Engineer: The target is the Coenzyme Q-binding protein COQ10 START domain-containing protein from Nevskiaceae, possibly one domain of it.
Target sequence: MRKLDRSALMPFSAAELYALVADVASYPQFLPGCTSADVEQDEQREGERWVQGRVSFKVKGLSDSFATENRMLDGQRIEMRLLEGPFRSLSGVWVFTPLAEQACKVSLSMSVDFASRLVEATLAPWIDRAVGGVIDAFRLRAEQCYKR
The starting binder is an antibody Fv, heavy chain HC and light chain LC.
Starting sequences: VH: EVQLQESGPSLVKPSQTLSLTCSVTGDSVSENFWSWIRKFPGNKLEYMGYISDSGSTLYHPSLKSRISITRDTSKNQHYLQLSSVTTEDTATYYCANSLLDYWGEGTLVTVSA VL: DIVLTQSPATLSVTPGDSVSLSCRASQSILKLLHWYQQKSHESPRLLIKYASQLLSGIPSRFSGSGSGTDFTLSINSVETEDFGMYFCQQPYDDLYTFGGGTKLEIK
How does it sit?

Analyst: Everything here about structure or binding is inferred by computation; none of it has been observed in an experiment. Numbering runs sequentially along each chain. In the model, HC F33, Y50 and S98 pack on target L118, F33 also reaches A121, and L99 covers L62. HC N32 hydrogen-bonds to the G61 backbone, and D53 pairs with K60. On the other side, LC L30 and L32 lie on R88, with L32 also on A115. LC K31 pairs with E84, K49 with D64, and D94 with R117. LC Y50 spans D64, G85 and P86, while Y92 meets R88. This design is the first parent.

Engineer: Would the variant with S to N at position 52 and Y to H at position 92, both in the LC, outcompete the parent for the target?

Analyst: No, plausibly it would lose, and by a large margin. N52 only grazes E84, as S52 does. H92 keeps its backbone hydrogen bond to R88 but loses the side-chain packing there. K31's salt bridge with E84 and L32's packing on R88 also go. The smaller ring at 92 probably covers R88 less well, though the mutations are not separated. The parent stays.

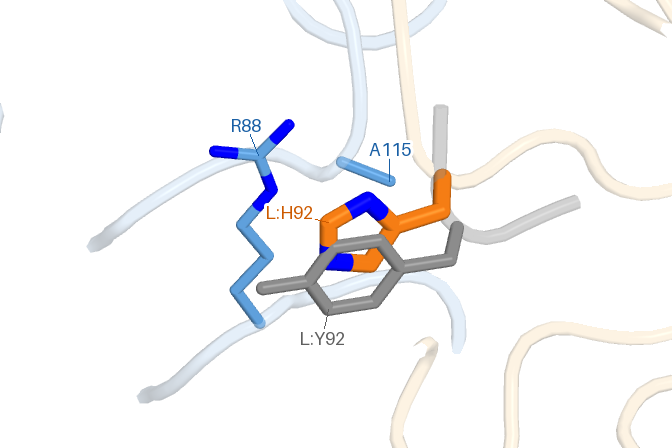
Close-up of LC Y to H at position 92 near target R88 and A115, with the old side chain gray, the new one orange and the target blue. Throughout, dashed lines are the polar contacts of just the one model drawn; the discussion ignores those that don't recur across predictions.

Engineer: Would ordering L to D at position 99 in HC CDR3, with S to D at position 52 in LC CDR2, give me a better binder than I have now?

Analyst: No, a worse binder is predicted. HC D99 still packs on L62 and adds a hydrogen bond to the S63 backbone. LC D52, however, places a negative charge close to E84, where S52 made only slight contact, and L32 again loses R88. Repulsion between D52 and E84 is a likely cause, but swapping greasy L99 for an acid may contribute. The parent is unchanged.

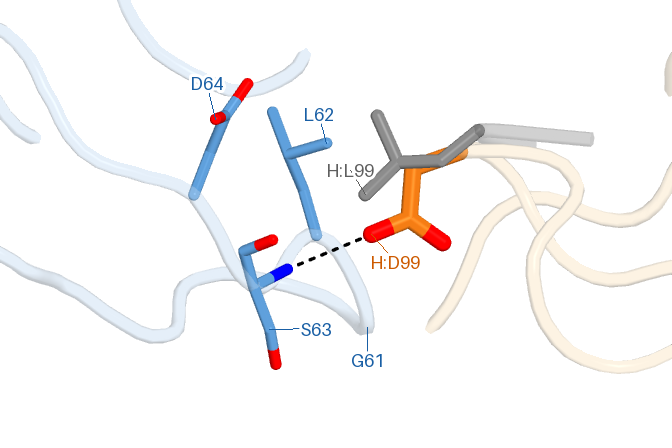
Close-up of HC L to D at position 99 near target G61, L62, S63 and D64.

Engineer: If the binder carried L to N at position 30 and S to K at position 52, both in the LC, would its binding to the target get stronger?

Analyst: Yes, it is predicted to get stronger. L30 packs on R88; N30 instead hydrogen-bonds to the R88 backbone. K52 still just brushes E84. Nearby, K31 trades its salt bridge with E84 for a hydrogen bond to the L83 backbone, and L32 drops A115. A polar side chain plausibly suits the exposed backbone at R88, but K52's share is unknown. Both mutations carry forward into the new parent.

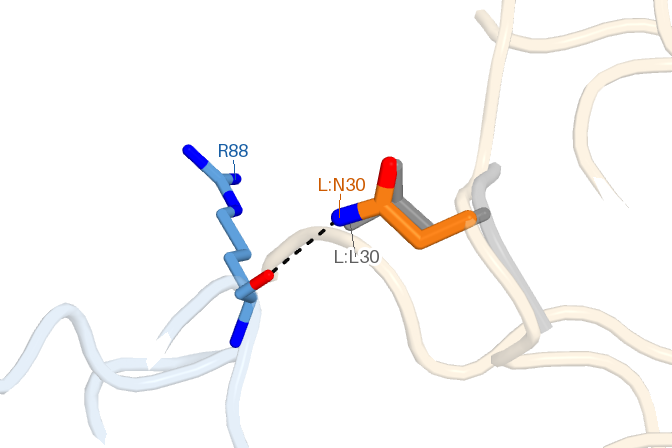
Close-up of LC L to N at position 30 near target R88.

Engineer: Should F to N at position 33 and L to R at position 99, both in the HC, be avoided?

Analyst: Not necessarily; the pair is predicted to be neutral. N33 keeps F33's packing on L118 and gains a hydrogen bond to T122. R99 keeps L99's packing on L62 and gains a salt bridge with D64. The new polar contacts may simply offset the lost greasy surface. Neither mutation is carried forward.

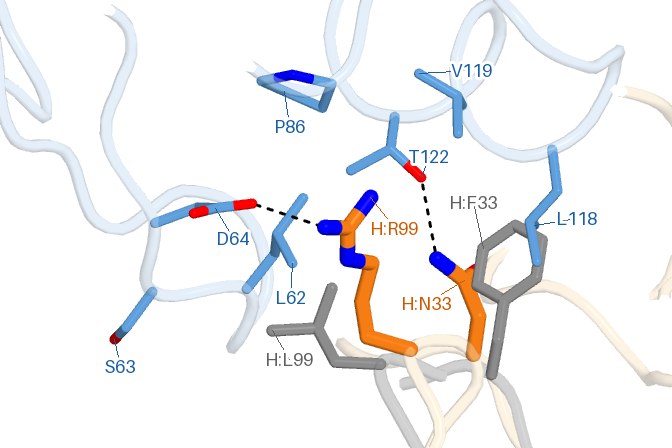
Close-up of HC F to N at position 33 and L to R at position 99 near target L62, D64, L118 and T122.

Engineer: How do N to H at position 32 in HC CDR1 and K to A at position 31 in LC CDR1 alter the way the binder recognises the target?

Analyst: Recognition is predicted to worsen. In this parent, HC N32 only skims K60 and G61, whereas H32 hydrogen-bonds to both backbones and packs on G61. LC A31 has no steady contact, so K31's hydrogen bond to the L83 backbone disappears. Alanine is too short and nonpolar to replace it, which probably outweighs the gains at H32. The parent stays.

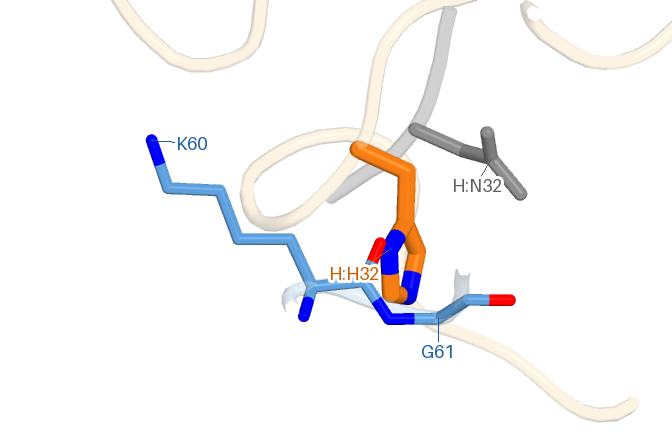
Close-up of HC N to H at position 32 near target K60 and G61.

Engineer: Good or bad for binding: D to R at position 53 in HC CDR2 with Y to R at position 50 in LC CDR2?

Analyst: Bad, according to the predictions. HC R53 gives up D53's salt bridge with K60 for a hydrogen bond to the A121 backbone. LC Y50 hydrogen-bonds to D64 and packs on D64, G85 and P86. R50 pairs with D64 and E84, hydrogen-bonds to the G85 backbone and still packs on G85 and P86. The tyrosine's aromatic ring may be worth more than the added charge pairs, though HC R53 could share the blame. The parent is kept.

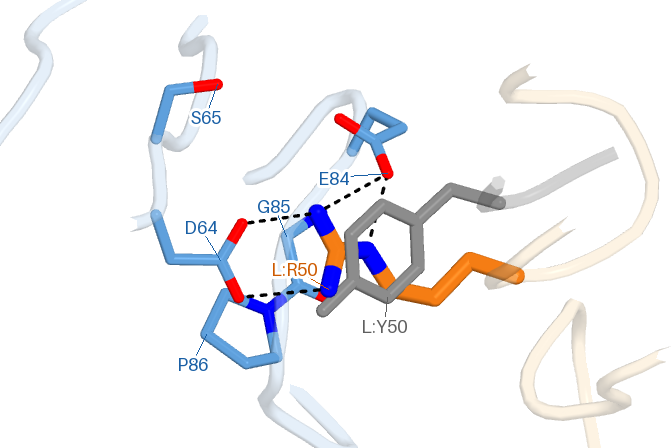
Close-up of LC Y to R at position 50 near target D64, E84, G85 and P86.

Engineer: Would the variant with L to R at position 100 in HC CDR3 and Q to R at position 53 in LC CDR2 outcompete the parent for the target?

Analyst: Yes, plausibly it would. HC L100 has no steady contact; R100 hydrogen-bonds to the G61 backbone and packs on G61 and L62. LC Q53 merely skims R54, S65 and E84; R53 forms salt bridges with E40 and E84 and packs on R54 and E84, despite sitting near R54's like charge. HC L99 also gains L118, and LC Y50 gains E84. Positive charge beside the acidic residues is a plausible benefit. Both arginines join the parent.

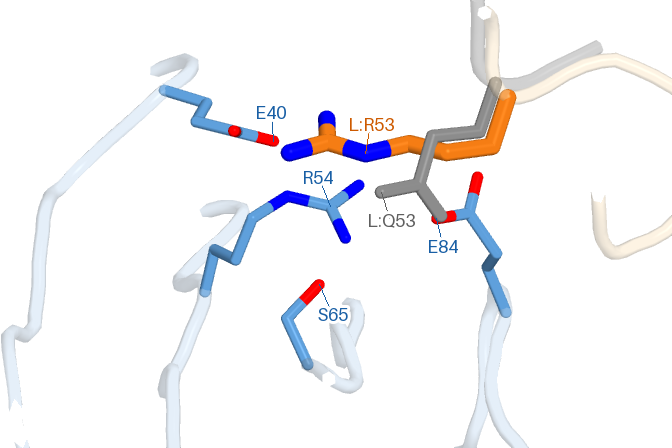
Close-up of LC Q to R at position 53 near target E40, R54, S65 and E84.

Engineer: Would ordering N to H at position 32 and D to N at position 101 in the HC, plus D to S at position 94 in LC CDR3, give me a better binder than I have now?

Analyst: Yes, a better binder is predicted. HC H32 grazes K60, much as N32 does, and position 101 has no steady contact before or after. LC S94 keeps D94's hydrogen bond to the R117 backbone but loses its packing and salt bridge there. Elsewhere, HC F33 gains R117, L99 gains V119 and LC D93 pairs with R88, while HC D53 loses K60 and R100 loses its hydrogen bond to G61. The extra packing may help, but the contacts don't show which mutation is responsible. All three enter the parent.

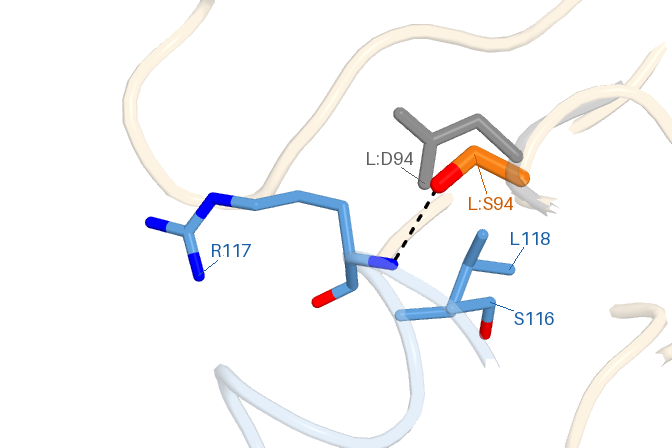
Close-up of LC D to S at position 94 near target S116, R117 and L118.

Engineer: If the binder carried F to I at position 33 in HC CDR1 and Y to R at position 92 in LC CDR3, would its binding to the target get stronger?

Analyst: No, it is predicted to weaken instead. HC F33 packs on R117, L118 and A121; I33 keeps only L118. LC R92 retains the backbone hydrogen bond and packing at R88, but now brings like charge to it. LC N30 and S94 lose their backbone hydrogen bonds to R88 and R117, and L32 loses P86. HC D53 regains K60, without rescuing the variant. Repulsion at R88 probably contributes. The parent holds.

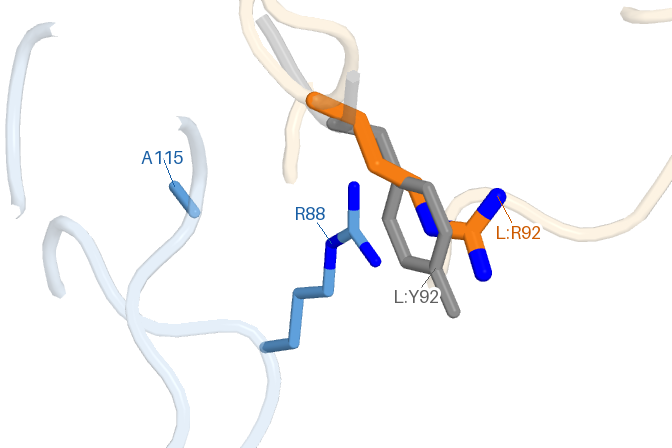
Close-up of LC Y to R at position 92 near target R88 and A115.

Engineer: Should L to Y at position 99 in HC CDR3 and Y to S at position 50 in LC CDR2 be avoided?

Analyst: Yes, predicted binding drops sharply. In the parent, HC L99 packs on L62, L118, V119 and T122, and LC Y50 covers D64, E84, G85 and P86 while hydrogen-bonding to D64. The model can't place either replacement reliably, so contacts can't explain the loss. Small S50 would be expected to cover much less surface than tyrosine. Neither mutation is kept.

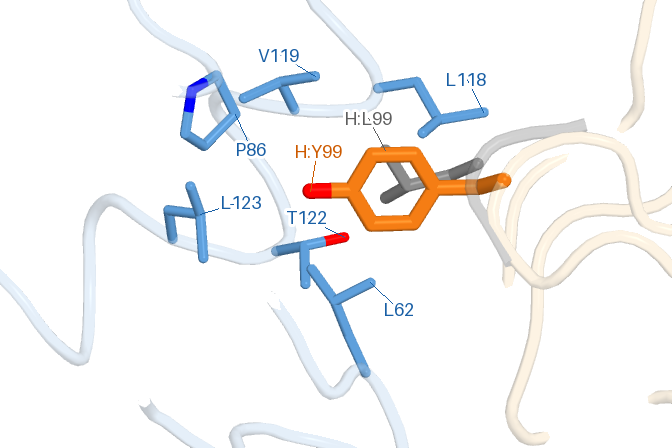
Close-up of HC L to Y at position 99 near target L62, L118, V119 and T122.

Engineer: How do Y to D at position 50 in CDR2 and Y to L at position 96 in CDR3, both in the LC, alter the way the binder recognises the target?

Analyst: Recognition is predicted to worsen greatly. Y50 makes the broad contact just described, and Y96 packs on L118. Again, the placement of both new residues is too uncertain to interpret. One plausible problem is charge: D50 would replace a neutral ring in a region containing D64 and E84. The effect of L96 can't be separated. The parent remains.

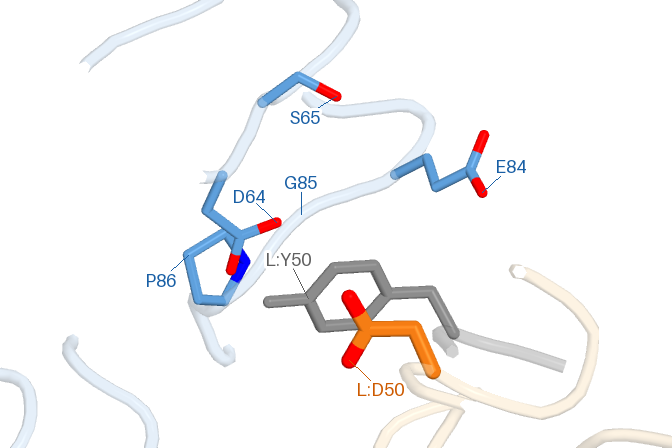
Close-up of LC Y to D at position 50 near target D64, E84, G85 and P86.

Engineer: Good or bad for binding: R to L at position 100 in the HC with R to Q at position 53 in the LC? That restores the starting residue at both positions.

Analyst: Bad, and the predicted loss is large. HC L100 has no steady contact, where R100 packs on G61 and L62. LC Q53 only skims its neighbours, losing R53's salt bridge with E84 and packing on R54 and E84. HC L99 also lets go of L118, V119 and T122. New contacts from HC H32 to K60 and S98 to L118 don't compensate. Neutral glutamine can't replace arginine's charge pairing, a likely part of the loss. Both arginines stay in the parent.

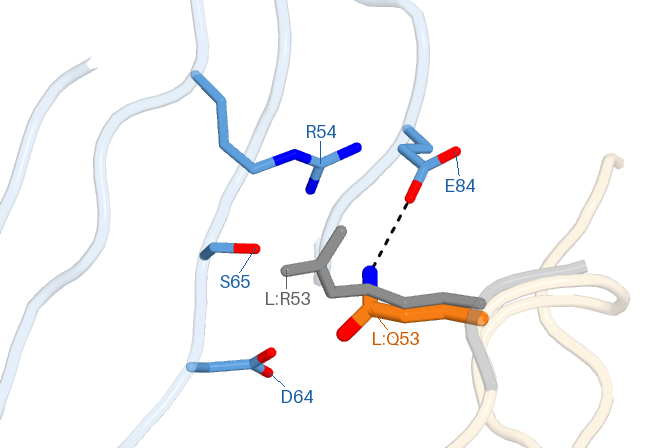
Close-up of LC R to Q at position 53 near target R54, D64, S65 and E84.

Engineer: Would the variant with Y to N at position 92 and Y to F at position 96, both in LC CDR3, outcompete the parent for the target?

Analyst: No, plausibly it would lose. N92 keeps the backbone hydrogen bond and packing at R88, and even adds a hydrogen bond to it. F96 still packs on L118. HC H32 and D53 gain contacts with K60, but HC F33 loses R117 and LC S94 loses its hydrogen bond to the R117 backbone. Losing the aromatic ring at 92 may matter, yet the contacts don't settle it. The parent stands.

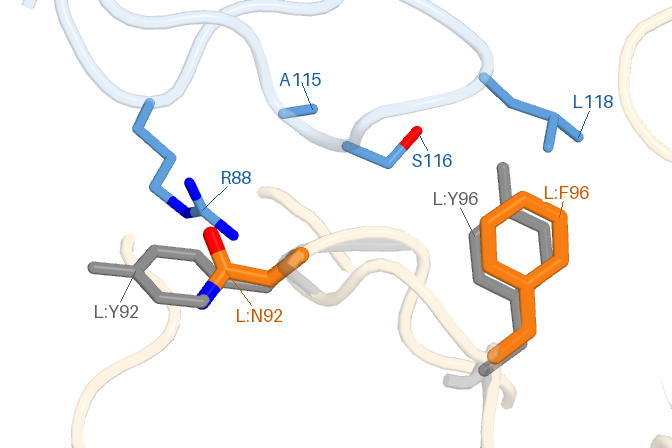
Close-up of LC Y to N at position 92 and Y to F at position 96 near target R88, A115, S116 and L118.

Engineer: Would ordering F to V at position 33 in HC CDR1 and Y to K at position 50 in LC CDR2 give me a better binder than I have now?

Analyst: No, a much worse binder is predicted. HC V33 keeps L118 but loses F33's packing on R117 and A121. LC K50 forms salt bridges with D64 and E84 and hydrogen-bonds to the S65 backbone, but gives up packing on P86 and sits near R54's like charge. LC L32 also loses R88. As lysine has no aromatic ring, its charge pairs probably can't replace what Y50 offers. The parent is unchanged.

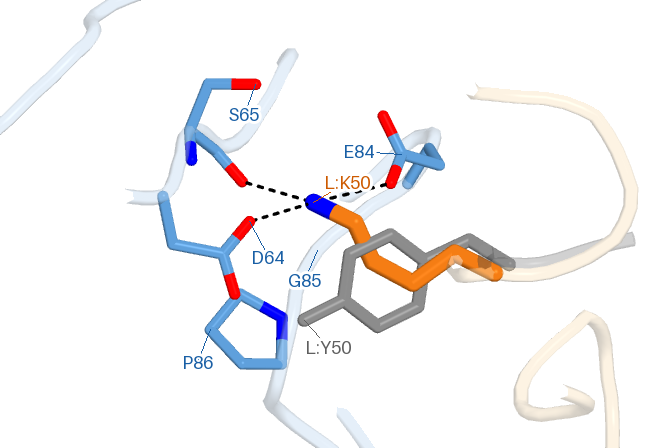
Close-up of LC Y to K at position 50 near target D64, S65, E84, G85 and P86.

Engineer: If the binder carried F to N at position 33 in the HC and R to I at position 53 in the LC, would its binding to the target get stronger?

Analyst: No, it is predicted to weaken instead. HC N33 keeps only L118 from F33's three partners. LC I53 packs on E84 but can't form R53's salt bridge. LC K31 now pairs with E84 and Y96 hydrogen-bonds to S116, yet HC L99 loses L62 and T122, and LC L32 loses P86. Isoleucine's lack of charge is a plausible weakness, although N33 may add to it. The parent stays.

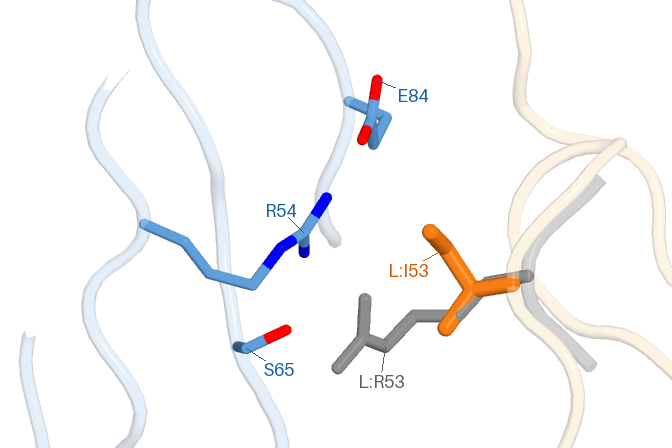
Close-up of LC R to I at position 53 near target R54, S65 and E84.

Engineer: Should L to Y at position 99 in HC CDR3 and Y to S at position 92 in LC CDR3 be avoided?

Analyst: Yes, predicted binding drops by a large amount. HC Y99 keeps L62, L118 and T122, adds G61 and a hydrogen bond to T122, but loses V119. LC S92 keeps only the backbone hydrogen bond to R88. HC H32 and D53 gain K60, while F33 loses R117 and R100 loses G61 and L62. Serine is probably too small to cover R88 as tyrosine does, though Y99 may also hurt. Neither is adopted.

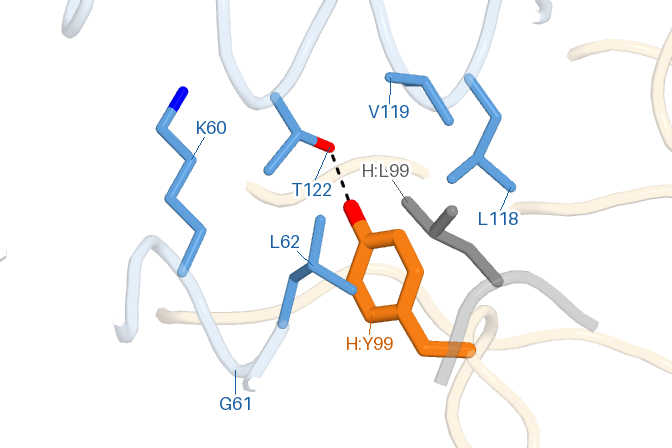
Close-up of HC L to Y at position 99 near target G61, L62, L118, V119 and T122.

Engineer: So which design is the overall best?

Analyst: It is the parent carrying HC N32H, L100R and D101N with LC L30N, S52K, Q53R and D94S. It is predicted to bind far better than the starting design, with a confidently modelled interface.
Final sequences: VH: EVQLQESGPSLVKPSQTLSLTCSVTGDSVSEHFWSWIRKFPGNKLEYMGYISDSGSTLYHPSLKSRISITRDTSKNQHYLQLSSVTTEDTATYYCANSLRNYWGEGTLVTVSA VL: DIVLTQSPATLSVTPGDSVSLSCRASQSINKLLHWYQQKSHESPRLLIKYAKRLLSGIPSRFSGSGSGTDFTLSINSVETEDFGMYFCQQPYDSLYTFGGGTKLEIK

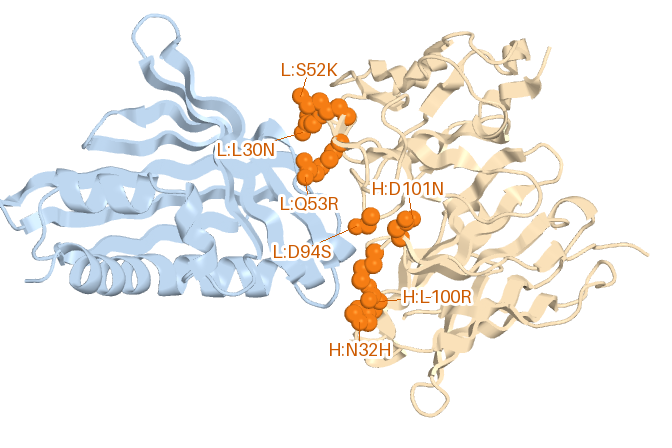
The whole final complex, with the target pale blue, the binder pale orange and the side chains that differ from the start shown as orange spheres.

Engineer: What does this target want from a binder?

Analyst: The predictions favor a greasy HC patch over L62, L118 and V119. Leucine at HC 99 is the safest choice: aspartate and tyrosine appear only in losing variants, while arginine came out neutral in an earlier parent. Phenylalanine at HC 33 is also favored, since isoleucine, valine and asparagine all reduce its reach in the later parent, but each came with another mutation.

On the LC, keep tyrosine at 50 and 92. Every replacement tried at either position belongs to a losing variant, even where charge pairs or hydrogen bonds appear. Tyrosine at 96 is a sensible default, with thinner evidence. Near E84, arginine at LC 53 is favored and an acid at LC 52 looks risky. Arginine at HC 100 suits G61 and L62, but it was gained and lost together with LC R53, so their shares are unknown.

Small polar residues work at LC 30 and 94, where N30 and S94 reach the backbones of R88 and R117. Keep K31 for its reach to the L83 backbone. HC D53's pairing with K60 looks dispensable: the best design lacks it, and variants that regain it still lose. The broader caution is not to trade well-packed rings for extra charges, and not to count contacts as proof of binding.